# Tuning a helical minibinder against insulin receptor substrate 1

The starting design was a 71-residue helical minibinder set against a domain of insulin receptor substrate 1. The structures and outcomes that follow are a model's predictions, plausible but untested by experiment.

Target sequence: KEVWQVILKPKGLGQTKNLIGIYRLCLTSKTISFVKLNSEAAAVVLQLMNIRRCGHSENFFFIEVGRSAVTGPGEFWMQVDDSVVAQNMHETILEAMRAMSDAFR

Starting binder: SEAERRFIFIEERMALMAEQIKNPKLKKEFREIVEKMLKEFLKKPDPFSEEALDKLDDSLEKTYEEFKAED

Predicted complex (target, then binder):
């Protein structure tokens, strides 16, 4: 399980769903949750199977979700501390997807 | 490459979606359909373009929704 502090940007779903500012991105074996700073409840919970892709560029990271996501389809864009963190987030999420699919084989 | 990485995501999603289908007959049918879908997709002239991958994602998700509605 992993947790990262991220800054959700006013782009894509961040803007349309008013999910902007400082959040914790919480990765479990099945979900990604965005929990607003100073909140105990997740503002949104995404199933890993609803993630179409993710990617990074410098210290930015994005997650694209599909039509079955609770938010509907779109992208979350977020700023992280540096490019190493963004790369680690990308690899960790991909590994979680693979581990979950491997467990069902 | 980024396109290859995205395709890996699509393959992993197919496996995860199949596991969400509880009826064993429907689960098997879903796997057969999405496997055929992938084979036909890879025959396209430019299968790893953003547009092609977007359409594959859409087709996969529509198929999944149909199977879940029957499950």
């Amino acid at each position: 399980k992993e947790v990262w502090q991220v800054i959700l940007k006013p782009k894509g779903l961040g803007q349309t769903k008013n999910l902007i500012g400082i959040y914790r991105l919480c990765l479990t074996s099945k979900t990604i949750s965005f929990v607003k700073l100073n909140s105990e409840a997740a503002a949104v919970v995404l199933q890993l199977m609803n993630i179409r892709r993710c990617g990074h560029s410098e210290n930015f990271f994005f997650i694209e979700v599909g039509r079955s996501a609770v938010t509907g389809p779109g992208e979350f864009w977020m700023q992280v501390d540096d490019s190493v963190v963004a790369q680690n987030m990308h690899e960790t999420i991909l590994e979680a997807m693979r581990a979950m699919s491997d467990a069902f084989r | 490459s980024e396109a290859e990485r995205r395709f890996i995501f699509i393959e992993e999603r197919m496996a995860l979606m199949a596991e969400q289908i509880k009826n064993p007959k429907l689960k098997k049918e879903f796997r057969e359909i999405v496997e055929k879908m992938l084979k036909e997709f890879l025959k396209k002239p430019d299968p790893f373009s953003e547009e092609a991958l977007d359409k594959l994602d859409d087709s996969l998700e529509k198929t999944y929704e149909e199977f879940k509605a029957e499950d």

The binder's first helix lay across a largely hydrophobic surface that included the target's Met49, Ile51, Leu94, Met97, Met100 and Phe104. Its third helix presented acidic side chains to the target's Arg52, Arg53 and Arg67. Each mutant was built on, and compared with, the best design so far, called the reference. All substitutions were in the binder.

## 1. Arg6Glu

Arg6 rested against the target's Arg53, putting two positive charges close together. With glutamate there, the mutant ranked far lower and was dropped. The model could not place it confidently on the target, so the contacts offered no explanation for why an apparently complementary charge fared so poorly.

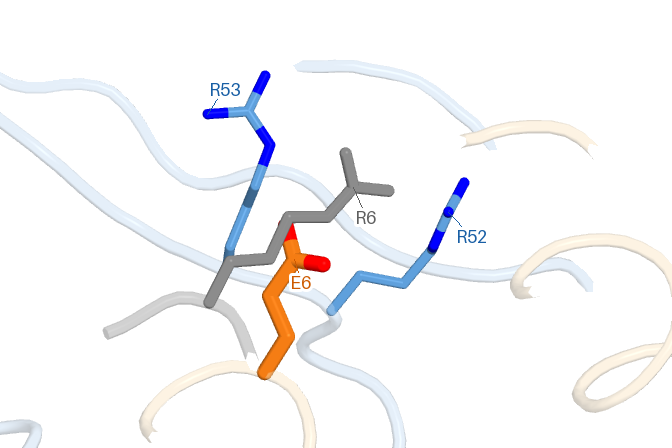
Arg6Glu beside Arg52 and Arg53, with the old side chain gray, the new one orange and target residues blue. These views use one predicted model apiece and draw its polar contacts as dashes; the discussion ignores those that don't recur across predictions.

## 2. Glu12Asp

Glu12 lay against the target's Met97 and Arg98 and hydrogen-bonded to Ser101. Shortening it by one carbon greatly improved the modelled interface, and this mutant became the reference. Asp12 kept those contacts, packed against Ser101 and added a salt bridge to Arg98. The shorter chain probably positioned its carboxylate better for serving both polar partners.

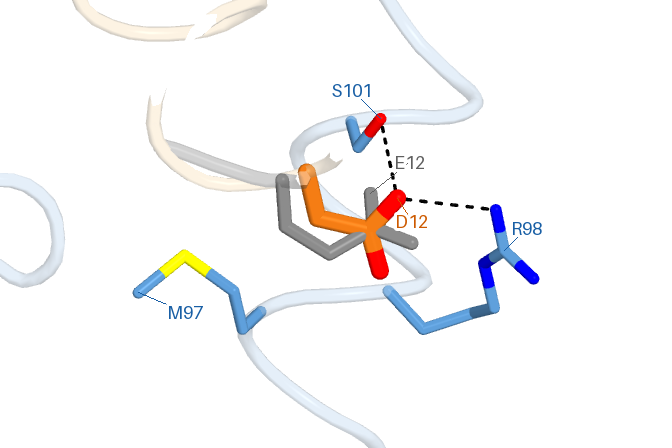
Glu12Asp with the target's Met97, Arg98 and Ser101.

## 3. Asp58Leu + Glu61Ser

Asp58 and Glu61 each formed a salt bridge with the target's Arg52. By the model, the double mutant was far less likely to bind. No reliable pose emerged, plausibly because neither replacement could balance the arginine's charge.

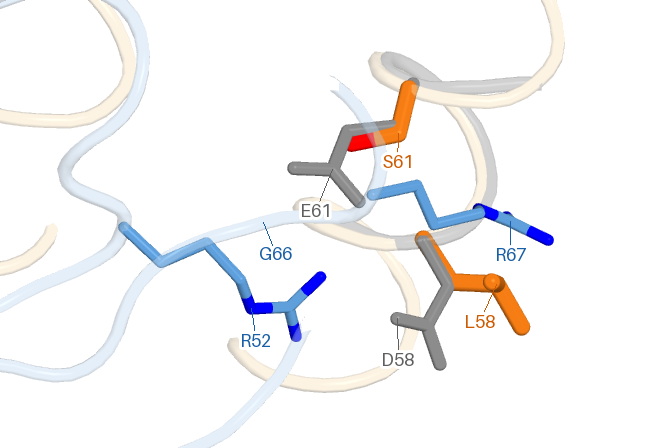
Asp58Leu + Glu61Ser overlaid on the reference pose, near the target's Arg52, Gly66 and Arg67.

## 4. Glu19Gly + Lys62Arg

Glu19 leaned on the target's Phe104, while Lys62 only grazed Arg67. This pair ranked far below the reference. Gly19 nearly lost touch with Phe104, and Arg62 pressed its positive charge against Arg67. Lost packing, glycine's weak preference for helices and charge repulsion could all have contributed.

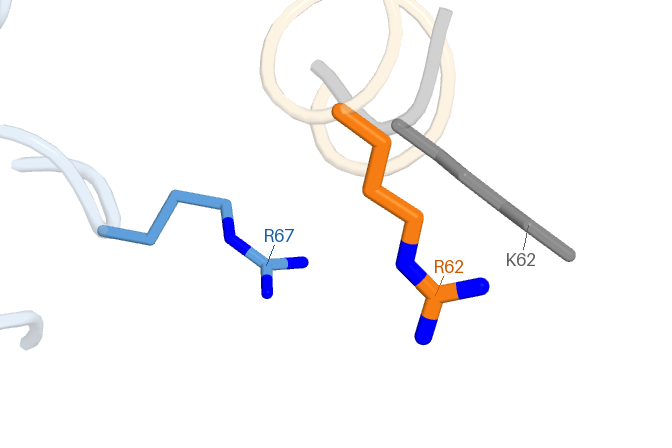
Lys62Arg beside the target's Arg67.

## 5. Arg13Tyr + Gln20Met

Arg13 hydrogen-bonded to the target's backbone at Met49 and Ile51 and also touched Arg52 and Met97. Gln20 sat against Met49. The modelled interface deteriorated sharply, leaving no dependable pose. Tyrosine probably could not reproduce arginine's paired hydrogen bonds, although Met20 may have shared responsibility.

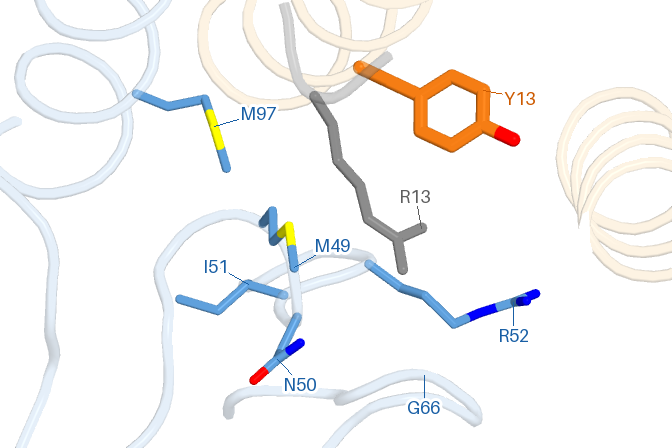
Arg13Tyr overlaid on the reference pose, near the target's Met49, Ile51, Arg52 and Met97.

## 6. Asp54Lys + Asp58Glu

Asp54 made a backbone hydrogen bond with the target's Arg52 and sat near its similarly charged Glu64. Asp58 formed a salt bridge with Arg52. The mutant ranked much lower. Lys54 found no lasting partner and Glu58 scarcely reached Arg52, suggesting that keeping a negative charge at 58 was not enough without the right geometry.

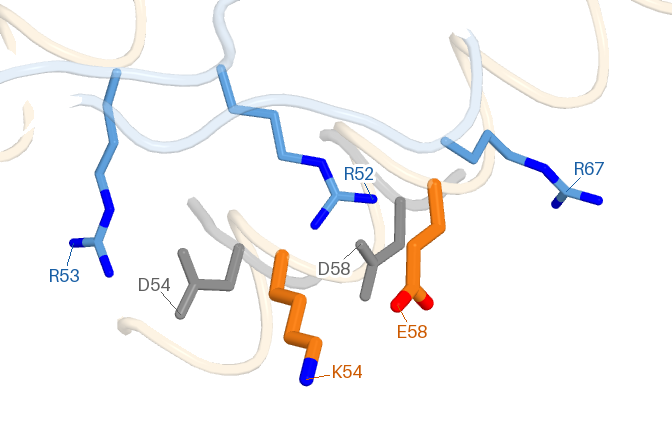
Asp54Lys + Asp58Glu with the target's Arg52, Arg53 and Arg67.

## 7. Arg13Phe + Met17Phe

Arg13 held the target's backbone at Met49 and Ile51, and Met17 touched Met49. Two phenylalanines made binding much less likely, by the model, and the binder's placement became uncertain. Phenylalanine has no side-chain hydrogen-bond donor, so losing the backbone bonds was again a plausible cause, as was the added bulk.

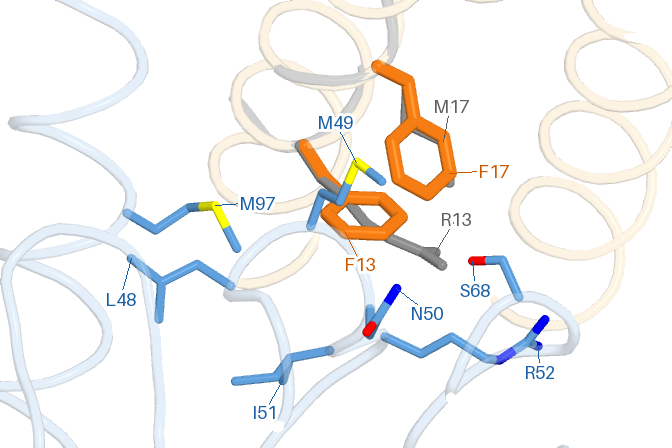
Arg13Phe + Met17Phe overlaid on the reference pose, near the target's Met49, Ile51 and Met97.

## 8. Arg5Lys + Leu16Pro

Arg5 formed a salt bridge with the target's Glu91, and Leu16 nestled among Leu48, Met49, Met97, Met100, Ser101 and Phe104. The mutant ranked lower. Lys5 lost the bridge, Pro16 no longer reached Leu48 or Met97, and the binder's Asp12 lost its hydrogen bond to Ser101. Proline may also have strained the helix.

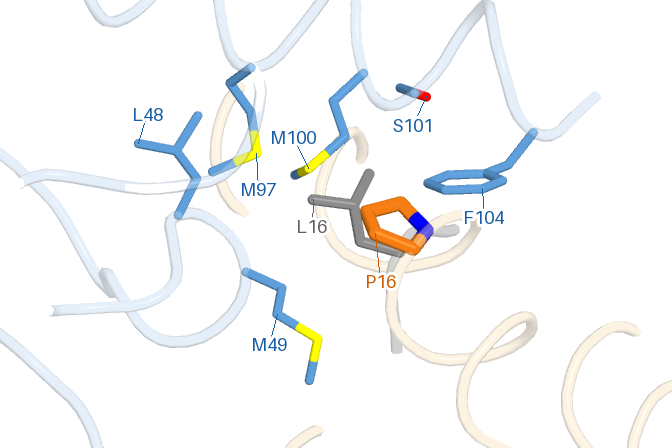
Leu16Pro among the target's Met49, Met100, Ser101 and Phe104.

## 9. Arg6Met + Leu16Met

Arg6 lay near the target's Arg52 and Arg53, while Leu16 filled the patch around Met49 and Phe104. With methionine at both positions, the modelled interface deteriorated greatly. Met6 only brushed Arg53, and Met16 gave up Leu48, Ser101 and Phe104. The thinner packing may have outweighed any relief from charge repulsion.

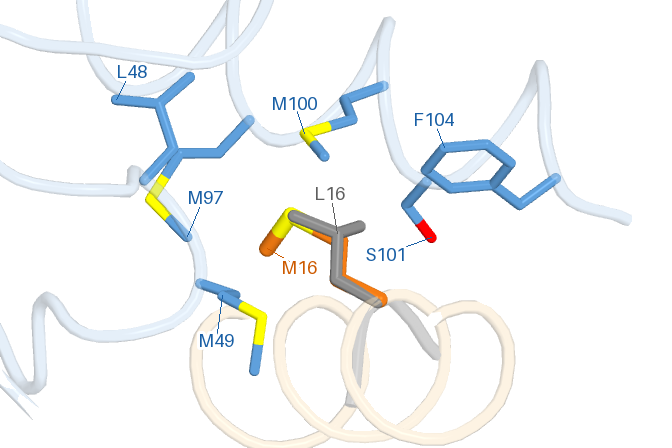
Leu16Met with the target's Leu48, Met49, Met97, Met100 and Phe104.

## 10. Asp57Trp + Glu61Tyr

Both Asp57 and Glu61 rested against the target's Arg52, with Glu61 forming a salt bridge. The aromatic pair ranked far lower. The model settled on no convincing arrangement. Aromatic rings can stack on arginine, but here they apparently could not stand in for two carboxylates.

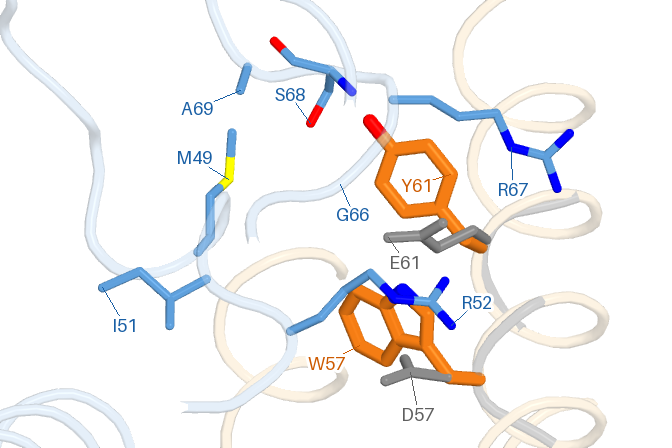
Asp57Trp + Glu61Tyr overlaid on the reference pose, near the target's Arg52, Gly66 and Arg67.

## 11. Phe9Tyr

Phe9 contacted the target's Ile51, Arg52, Leu94 and Met97. Adding a hydroxyl left the design less likely to bind, by the model. Tyr9 kept all these neighbours and even hydrogen-bonded to the Ile51 backbone, but the binder's Leu16 lost contact with Leu48. The larger side chain may have nudged the helix out of place.

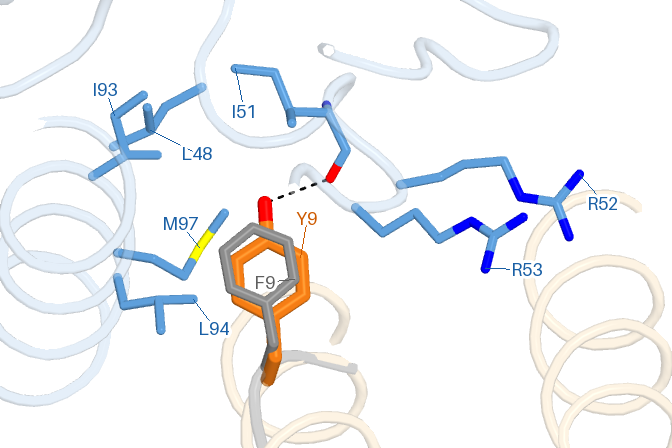
Phe9Tyr with the target's Ile51, Arg52, Leu94 and Met97.

## 12. Ile8Thr + Phe9Val

Ile8 skimmed the target's Arg98, and Phe9 spanned Ile51, Arg52, Leu94 and Met97. The mutant ranked higher and became the reference. Thr8 remained peripheral, and Val9 touched only Met97. The binder's Arg5 traded its Glu91 salt bridge for packing on Leu94, and Glu11 gained a backbone hydrogen bond with the target's Arg105. Less bulk may have let the helix settle better, though neither substitution was tried alone.

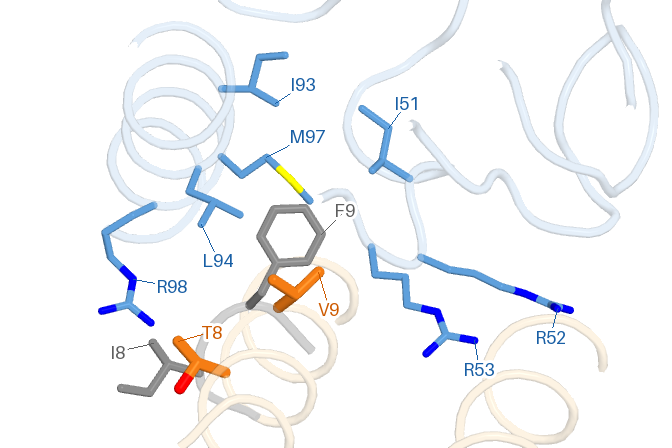
Ile8Thr + Phe9Val near the target's Ile51, Leu94, Met97 and Arg98.

## 13. Asp58Glu + Glu61Gln

Asp58 now formed salt bridges with the target's Arg52 and Arg67. Glu61 paired with Arg52 and hydrogen-bonded to the Arg67 backbone. Conservative as the substitutions looked, the modelled interface deteriorated severely, with no trustworthy pose. Lengthening one acid while neutralizing the other probably disrupted the network around Arg52.

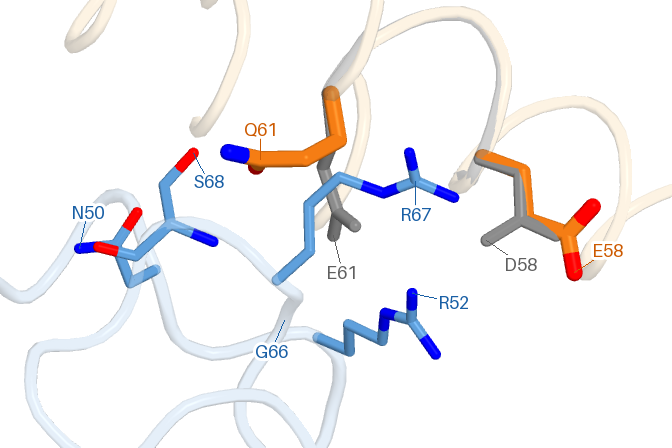
Asp58Glu + Glu61Gln overlaid on the reference pose, near the target's Arg52, Gly66 and Arg67.

## 14. Ala15Val + Leu16Ile

Ala15 touched the target's Ser101, and Leu16 now contacted Leu48, Met49, Met100 and Ser101. By the model, this mutant was more likely to bind, so it was carried forward as the reference. Val15 stayed on Ser101, while Ile16 exchanged Leu48 for Phe104. Together, the branched side chains may have fitted the target's helix more snugly.

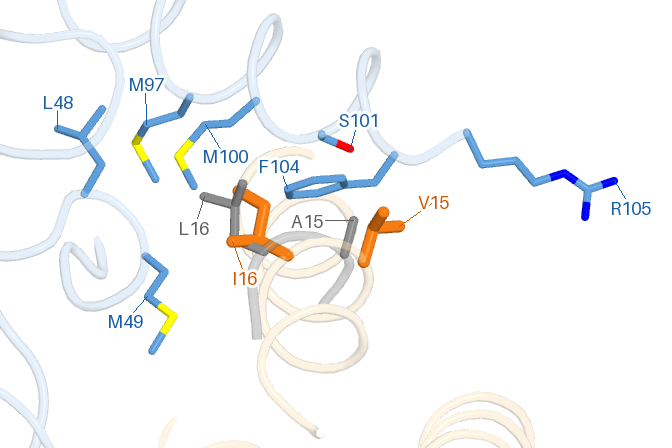
Ala15Val + Leu16Ile with the target's Met49, Met100, Ser101 and Phe104.

## 15. Glu50Lys + Asp57Gly

The binder's Glu50 formed a salt bridge with the target's Arg53, and Asp57 lay against Arg52. This mutant ranked below the reference. Neither new residue kept a stable contact, and removing two acids probably made the helix a poorer match for this positive surface.

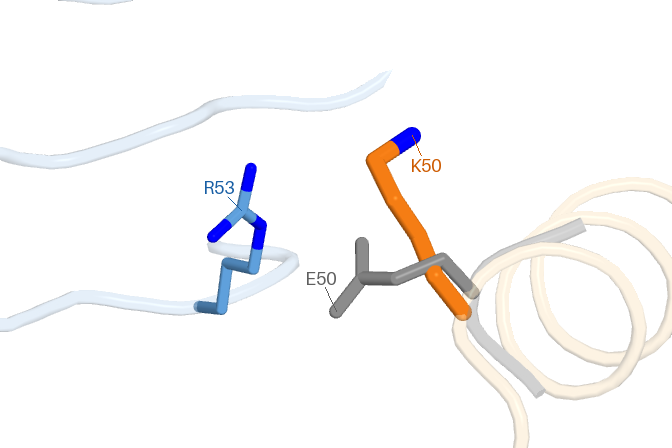
Glu50Lys beside the target's Arg53.

## 16. Glu61His

Glu61 formed a salt bridge with the target's Arg52, lay along Gly66 and hydrogen-bonded to the Arg67 backbone. Histidine ranked far lower. It touched only Gly66, and a new bridge from the binder's Asp57 to Arg52 evidently did not compensate. This lone substitution pointed to Glu61 as an anchor in its own right.

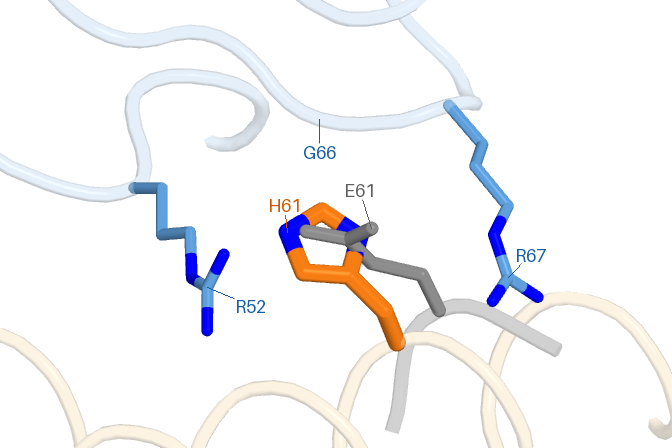
Glu61His with the target's Arg52, Gly66 and Arg67.

## The final design and what the target wants

The best design was mutant 14, carrying Ile8Thr + Phe9Val + Glu12Asp + Ala15Val + Leu16Ile. It ranked far above the starting design, with a confidently predicted interface.

Final binder: SEAERRFTVIEDRMVIMAEQIKNPKLKKEFREIVEKMLKEFLKKPDPFSEEALDKLDDSLEKTYEEFKAED

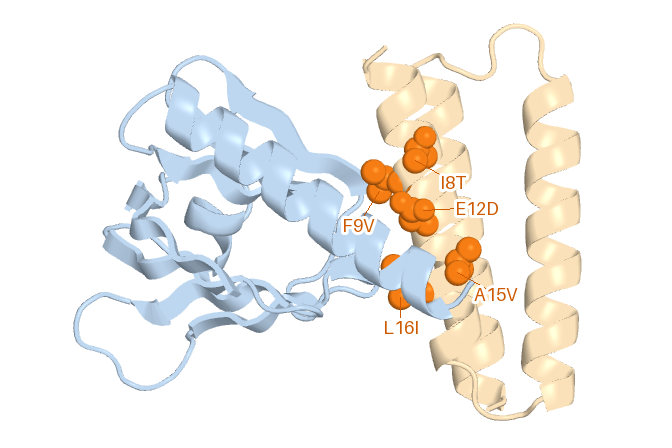
The final complex, with the target pale blue, the binder pale orange and side chains that differ from the start as orange spheres.

On the binder's first helix, the predictions favored aspartate at 12, bridging the target's Arg98 and Ser101, and arginine at 13, holding the backbone of Met49 and Ile51. They preferred a branched hydrophobic side chain at 16, against Met49, Met100 and Phe104. Ile16 with Val15, and the smaller Val9 with Thr8, were supported only as pairs. Arg6 was best retained despite its positive neighbours.

On the third helix, they favored acids facing the target's Arg52, Arg53 and Arg67: Glu61 most clearly, with Asp58, Glu50 and Asp57 supported by paired substitutions. The changes to avoid, by the model, were stripping charge from that face, lengthening Asp58, putting aromatics at 13 or tyrosine at 9, and introducing proline or glycine at helical contact positions.